# Designing a nanobody against Hsp15

The target is the heat shock protein Hsp15 from Geminicoccaceae, or possibly one domain of it.

Target sequence: MNASELRLDKWLWHARFARSRDKAAALIQERKVRINGQLATKLHHRLRLGDVVVLNDPSAIRVMRVRGLGLRRGSATDAVELYETLAVETA

The binder is a nanobody of 115 residues, starting from: QVQLQESGGGLVQAGGSLRLSCAVSGITVNKLINYWYRQAPGKQRELVAIILQRGIPVYADSAKGRFTISRDNTKNTVYLQMDNLKPEDTAVYYCNADRKSSDYWGQGTQVTVSS

Computed backbone of the complex, before any changes:
């Protein structure tokens, strides 16, 4: 049986938006992540399939729908299967 | 200071249309990521639509095909056009703005769709 949710910090690491769990935590702590429009403030926020993630980085704003949670941090090919890109807006 | 004011809500029959407005003051609207949310009685607030700084729209599944988010930079206003309204669209609709991770919220406008 697969889990229906995953900690936000772990998902950011699985999806390769961060190179480590510590860097995933930094994204959240620096107020760069929104879930369904709401600012994420907790590392352990429970992310679910279908959630909309906004990653607001100085180089680009990415809006993604969660398509998978990942059982582990896999390859780069595995990572791109965890989300659908809805929009990208570069600086 | 940044202020957001929603308007355009009201009572409408199922199948009807409304256009919500979010007038923004204190900052030019193209420096914001704007969101529309709604909250029905007894339910959690849910995302409806996003418009990015350069105008790229994103829609929640519940809004696709029926709602359109847009922006008029000369009026400094964000819009939500809602067509083919259904009773389940009944909610308080909120405009939100994100500038450099600062949140600004309007007070909300009631939309009621009668069957």
């Amino acid at each position: 049986m697969n889990a229906s949710e995953l900690r936000l910090d772990k998902w950011l690491w699985h999806a390769r938006f961060a190179r480590s769990r510590d860097k995933a935590a930094a994204l959240i702590q620096e107020r760069k992540v929104r879930i369904n429009g709401q600012l994420a403030t907790k590392l352990h926020h429970r992310l679910r399939l279908g959630d909309v993630v906004v990653l607001n980085d100085p180089s680009a704003i990415r809006v993604m729908r969660v398509r998978g949670l990942g059982l582990r941090r896999g390859s780069a090919t595995d990572a791109v299967e965890l989300y659908e890109t809805l929009a990208v807006e570069t600086a | 200071q940044v202020q957001l004011q929603e308007s355009g809500g009201g009572l409408v029959q199922a199948g009807g249309s409304l256009r919500l407005s979010c007038a923004v003051s204190g900052i030019t609207v193209n420096k914001l990521i704007n969101y529309w949310y709604r909250q029905a009685p007894g339910k959690q607030r849910e995302l409806v639509a996003i418009i990015l700084q350069r105008g790229i729209p994103v829609y929640a599944d519940s809004a696709k095909g029926r709602f359109t988010i847009s922006r008029d930079n000369t009026k400094n206003t964000v819009y939500l056009q809602m067509d083919n309204l259904k009773p389940e669209d009944t909610a308080v609709y909120y405009c939100n703005a994100d500038r450099k991770s600062s949140d600004y919220w309007g007070q909300g406008t009631q939309v009621t769709v009668s069957s």

The site lies mostly on strands and loops. Target V52, I61, V63 and L86 offer hydrophobic surface, while R31, R34, R65 and E89 supply charges. At the start, the binder's CDR2 meets target V63 and E89, CDR3 meets target R31 and R34, and CDR1 and the framework also take part. Numbering is sequential along each chain, with no antibody scheme.

All structures and changes in binding here are computed predictions, not measurements. Each trial modifies the working design, the best one so far.

## Trial 1: Q53->P and S101->Y

With Q53->P and S101->Y, the nanobody ranks higher and becomes the working design. P53 gives up a backbone hydrogen bond to target E89 and rests against target I61 and E89. Y101 keeps serine's backbone bond to target R31, reaches target K32 and N56, and bonds to the N56 backbone. Broader packing probably helps, though either change could be responsible.

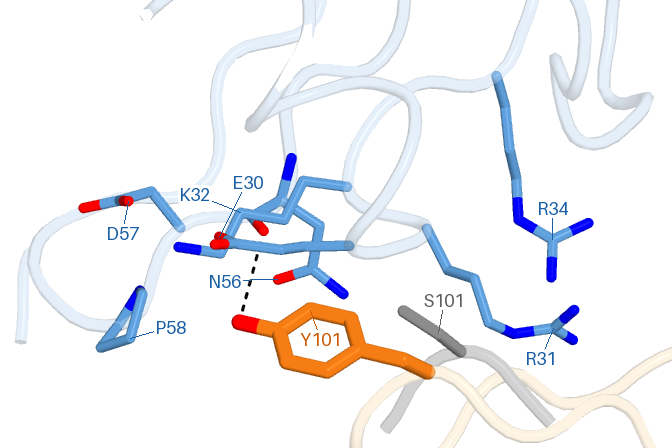
S101->Y near target R31, K32 and N56, with the old side chain gray, the new one orange and target residues blue. Throughout, dashed lines are the polar contacts of just the one model drawn; the text goes by what most predictions agree on, which may be fewer bonds.

## Trial 2: I50->L, L52->V, R54->W and D103->G

Combining I50->L, L52->V, R54->W and D103->G gives a far poorer predicted binder, which is dropped. It cannot be placed reliably on the target. In the working design, L52 lies against target I61, V63 and E89, R54 bonds to target E89 and T90, and D103 pairs with target R34. Disturbing several contacts at once may be too much.

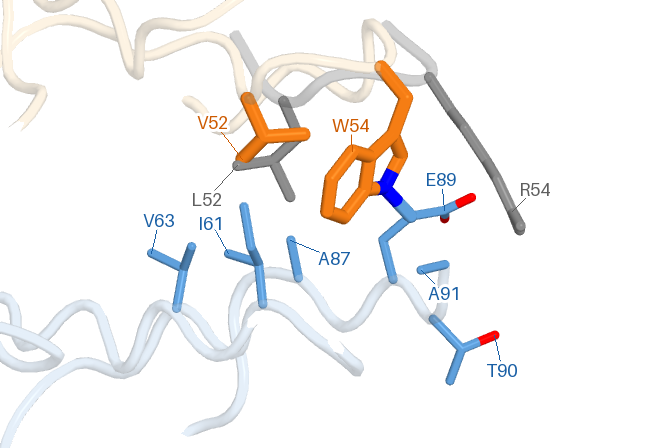
R54->W and L52->V near target I61, V63, E89 and T90.

## Trial 3: I33->A and D103->L

The variant with I33->A and D103->L ranks far lower and is set aside. A33 loses isoleucine's packing against target N56 and I61, presumably because it is too short. L103 trades a salt bridge with target R34 for a glancing contact with target R31. Binder N96 and A97 gain hydrogen bonds to target R34, apparently without compensating.

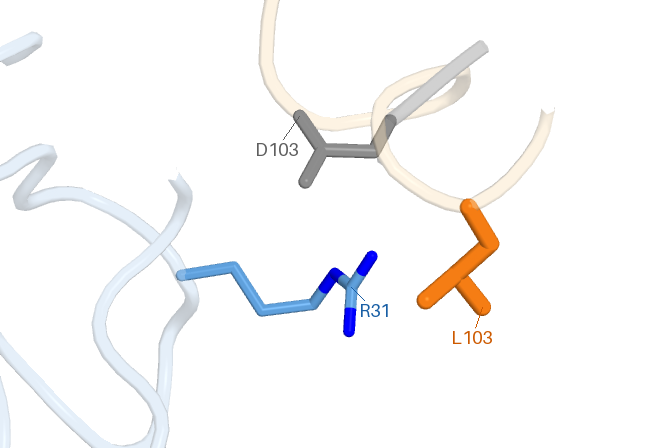
D103->L beside target R31, with the old binder laid onto the new pose.

## Trial 4: Y35->V and P53->I

Y35->V and P53->I make a poorer predicted binder, so neither is kept. Y35 covers target R34 and G37 and hydrogen-bonds to R34, whereas valine makes no lasting contact. I53 still meets target I61 and restores a backbone bond to target E89, so the missing tyrosine is the likelier cause.

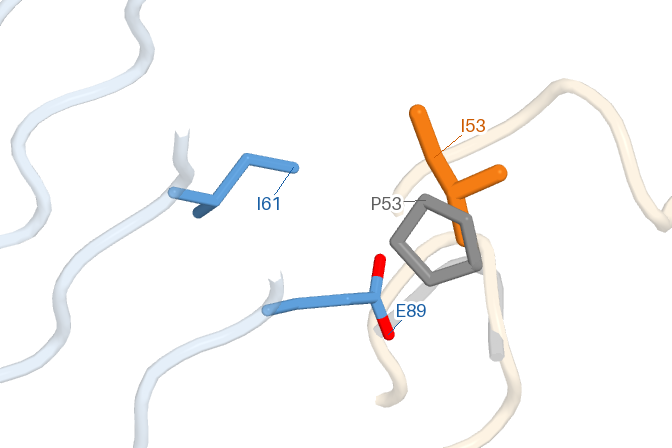
P53->I beside target I61 and E89.

## Trial 5: Y35->H, L52->T, R54->K and Y101->H

Together, Y35->H, L52->T, R54->K and Y101->H rank far lower, and the working design stands. K54 and H101 preserve most earlier contacts. H35, however, loses the hydrogen bond to target R34 and the contact with target G37. T52 gains a bond to target E89 but leaves target I61 and V63, plausibly a bad exchange on a hydrophobic surface.

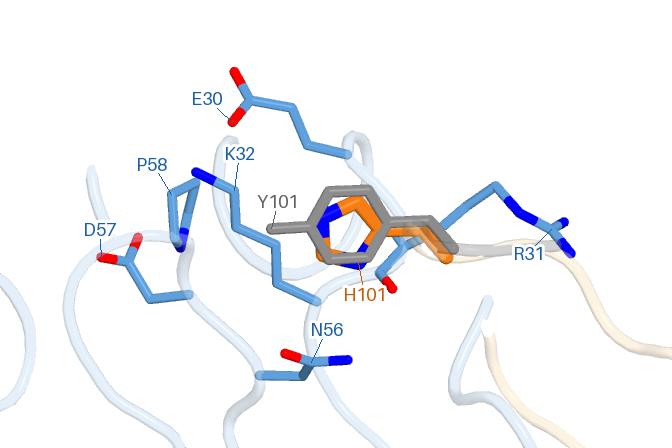
Y101->H near target R31, K32 and N56.

## Trial 6: I56->S and N96->G

I56->S with N96->G yields a better predicted binder, and both changes carry forward. Binder I56 only brushes the target strand from A87 to E89. Serine settles against target E89 and hydrogen-bonds through both backbone and side chain, while binder G55 adds a backbone bond there. A small hydroxyl side chain seems well suited to this glutamate. G96 gives up a faint contact with target R34, and its share of the gain is unknown.

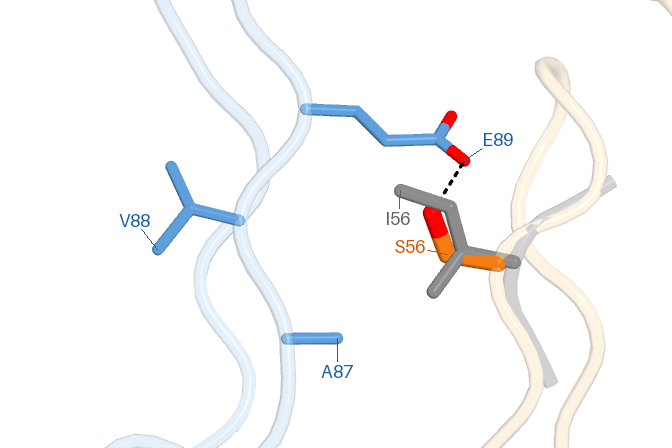
I56->S beside target A87, V88 and E89.

## Trial 7: I33->D and V58->I

After I33->D and V58->I, the design ranks far lower and is discarded. No dependable complex emerges. In the working design, I33 touches target N56 and I61, and V58 touches target V63 and L86. A charge may be costly to bury at the first position, and extra bulk may crowd the second.

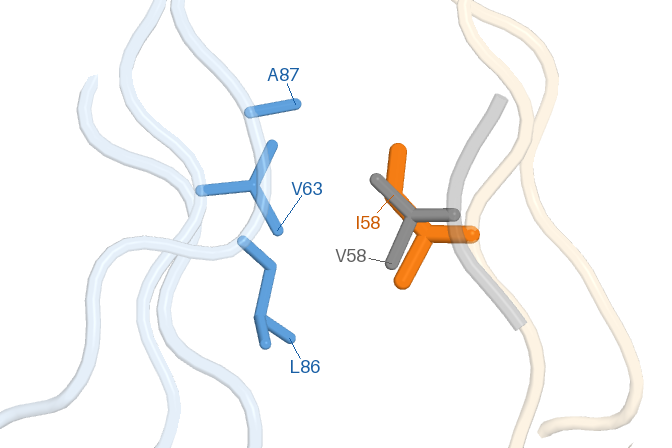
V58->I near target V63, L86 and A87.

## Trial 8: Y35->K, P53->F, R54->V and S102->F

Y35->K, P53->F, R54->V and S102->F produce a far poorer predicted binder and are rejected. Its placement is uncertain, so only the old contacts offer clues. Lysine would bring a positive charge toward target R34, while the CDR2 changes alter residues that meet target I61, E89 and T90.

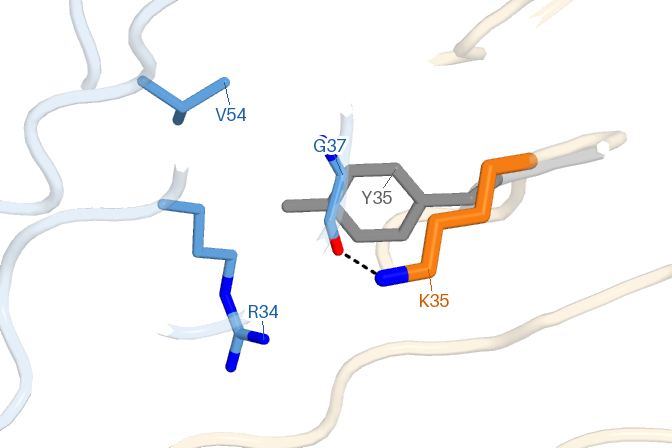
Y35->K near target R34, G37 and V54.

## Trial 9: Y35->H and P53->V

The pair Y35->H and P53->V ranks far lower and is not kept. H35 only grazes target G37 and loses tyrosine's packing against target R34. V53 stays on target I61 and adds a backbone bond to target E89. As in trial 4, the contacts point to position 35 without isolating it.

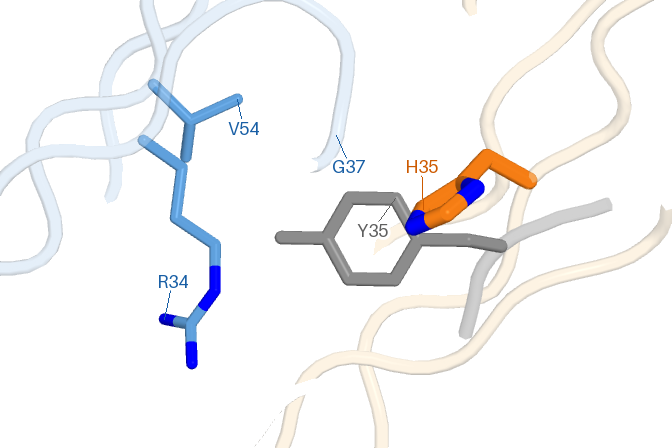
Y35->H near target R34, G37 and V54.

## Trial 10: L52->F and G55->Y

With L52->F and G55->Y, the nanobody is a far poorer predicted binder, and the working design stays. The model finds no convincing arrangement. L52 normally fits against target I61, V63 and E89, and the G55 backbone bonds to that glutamate. Aromatic rings may obstruct this close approach.

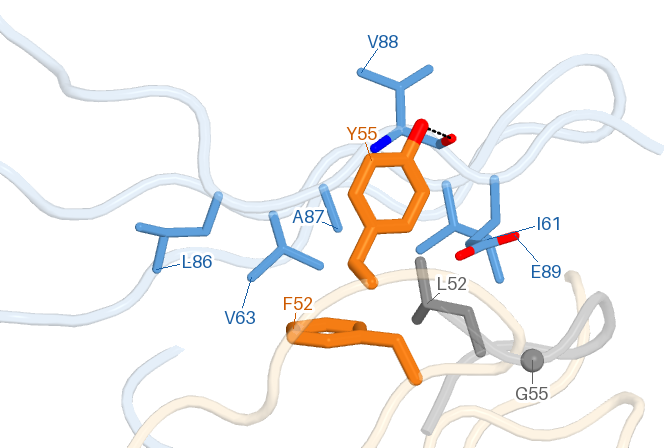
L52->F and G55->Y near target I61, V63 and E89.

## Trial 11: I33->L, L52->G, Y59->A and Y101->F

The set I33->L, L52->G, Y59->A and Y101->F ranks far lower and is dropped. Its contacts cannot be read with confidence. Glycine removes the side chain that covers target I61 and V63, a plausible cost, but the other changes may matter too.

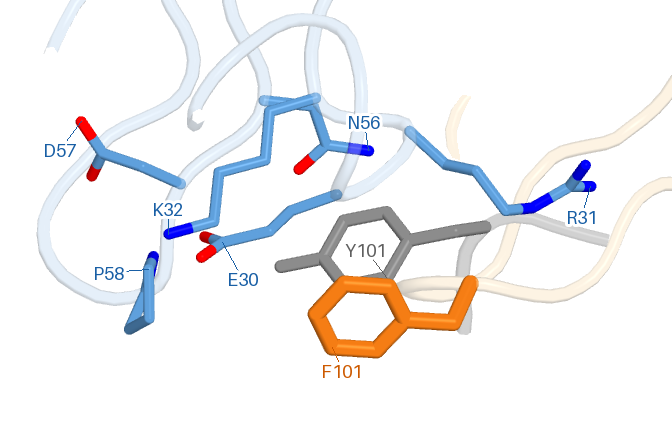
Y101->F near target R31, K32 and N56.

## Trial 12: G55->D and Y59->H

G55->D and Y59->H leave the ranking about level, and the working design is retained. D55 makes glycine's backbone bond to target E89, and H59, like tyrosine, only skims target R65. Similar contacts fit the similar outcome and suggest that position 55 need not be glycine.

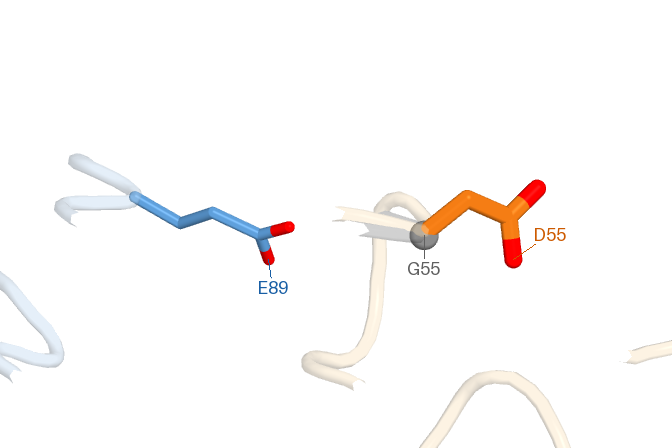
G55->D beside target E89.

## Trial 13: I50->Y and P53->H

A far poorer predicted binder results from this pair, and it is set aside. No trustworthy pose is available. I50 lightly touches target V52, V54 and V63, where a tyrosine may not fit. Histidine also puts a more polar ring where P53 meets target I61.

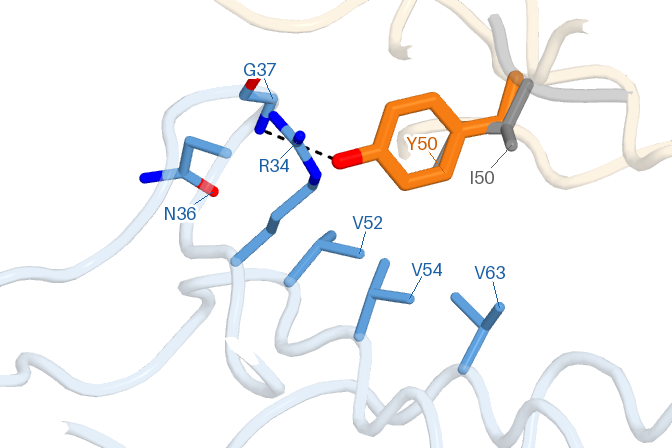
I50->Y near target V52, V54 and V63.

## Trial 14: Y35->R, L52->T, Y101->G and S102->T

Carrying Y35->R, L52->T, Y101->G and S102->T, the variant ranks far lower and is rejected. R35 sits near target R34, where like charges probably repel. T52 again abandons target I61 and V63. G101 keeps the backbone bond to target R31 but loses all of tyrosine's packing. Binder G55 and S56 also lose their backbone bonds to target E89.

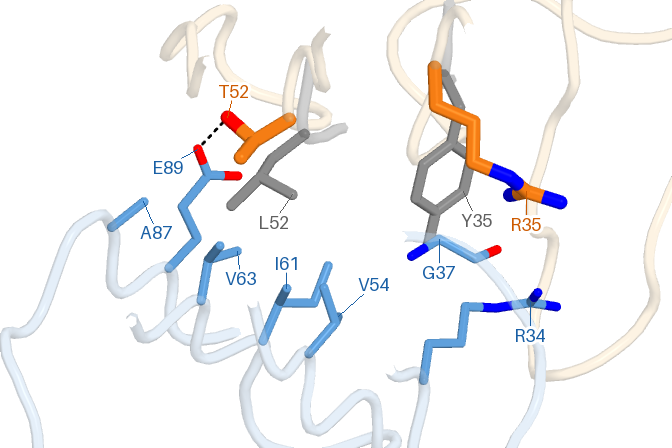
L52->T and Y35->R near target R34, G37, I61, V63 and E89.

## Trial 15: Y35->K, G55->N, D98->Q and D103->V

Y35->K, G55->N, D98->Q and D103->V give a far poorer predicted binder, and none carries forward. The complex is too uncertain to inspect. In the working design, both aspartates form salt bridges with target R34, so removing them while adding a nearby lysine probably makes that arginine's surroundings unfavorable.

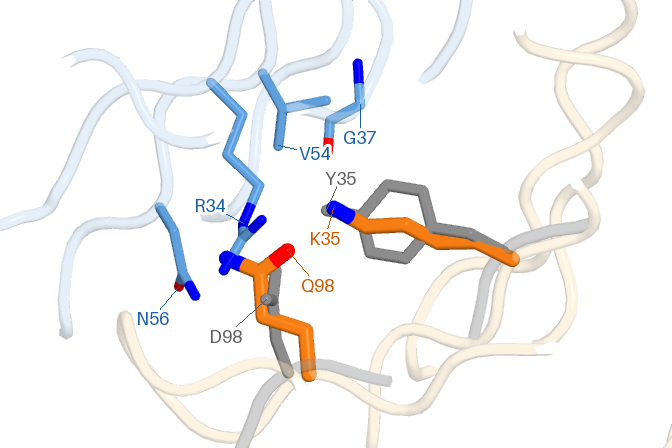
Y35->K and D98->Q near target R34, G37 and N56, with the variant laid onto the earlier design's pose.

## Trial 16: R54->Y, G55->A, D98->S and D103->N

With R54->Y, G55->A, D98->S and D103->N, the design ranks far lower and is discarded. Its position on the target is unresolved. Both acidic partners of target R34 become small neutral residues, and two residues bonding to target E89 change. Either region could account for the drop.

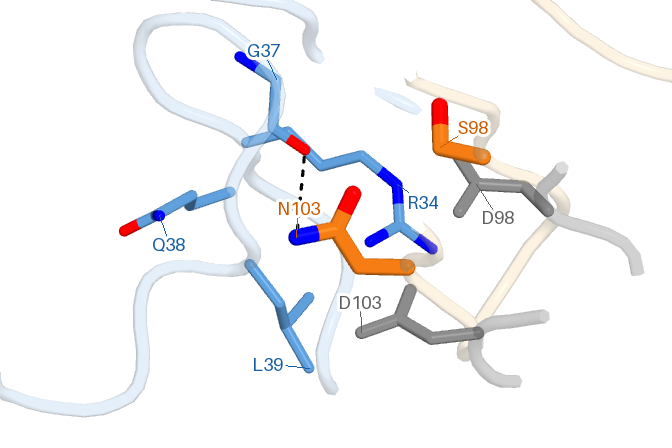
D103->N and D98->S near target R34, G37, Q38 and L39.

## Trial 17: V58->A, Y59->D, S102->Q and D103->Y

V58->A, Y59->D, S102->Q and D103->Y make a better predicted binder, which becomes the working design. Y103 gives up the salt bridge but lies against target R31, R34 and L39 and bonds to the R31 backbone. Its broad ring may supply what the earlier replacements there could not. A58 still reaches target V63 and L86, and Q102 has no stable contact. D59 gains a backbone bond to target R65, although binder D61 loses its salt bridge there. No single change can take the credit.

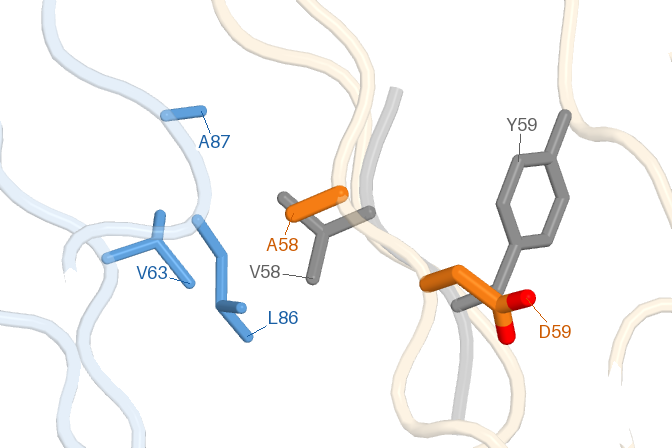
V58->A and Y59->D near target V63, L86 and A87.

## What this target wants from a binder

The best design comes from trial 17 and ranks far higher than the start. It carries Q53->P, I56->S, V58->A, Y59->D, N96->G, S101->Y, S102->Q and D103->Y.

Final sequence: QVQLQESGGGLVQAGGSLRLSCAVSGITVNKLINYWYRQAPGKQRELVAIILPRGSPADADSAKGRFTISRDNTKNTVYLQMDNLKPEDTAVYYCGADRKYQYYWGQGTQVTVSS

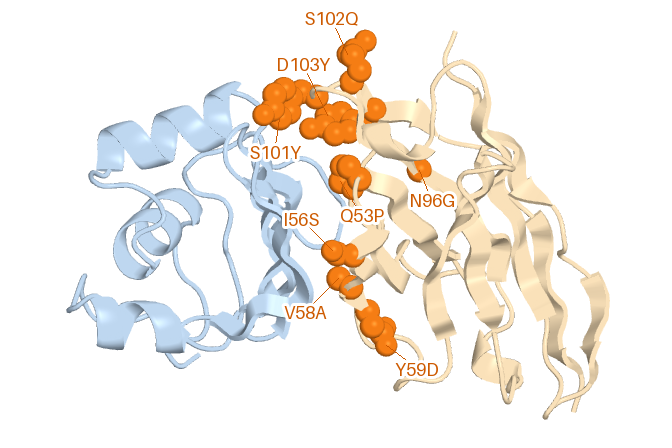
The final complex, with the target pale blue, the binder pale orange and side chains that differ from the start as orange spheres.

Because every trial combines changes, the preferences at each position are inferences. The predictions favor aliphatic binder residues at 33, 47, 50, 52, 53 and 58 over the surface formed by target V52, I61, V63 and L86. Beside target E89, they favor backbone hydrogen bonds from binder positions 54 to 56, with a small polar serine at 56.

Around target R31, R34 and G37, they favor binder tyrosines at 35, 37, 101 and 103, which offer broad rings and hydrogen bonding. A salt bridge from position 103 appears dispensable when such packing replaces it.

The predictions argue against replacing binder Y35, including with a positive charge beside target R34. They also disfavor designs with a shortened or charged residue at 33, aromatic bulk at 50, 52 or 53, or a smaller or polar substitute for L52.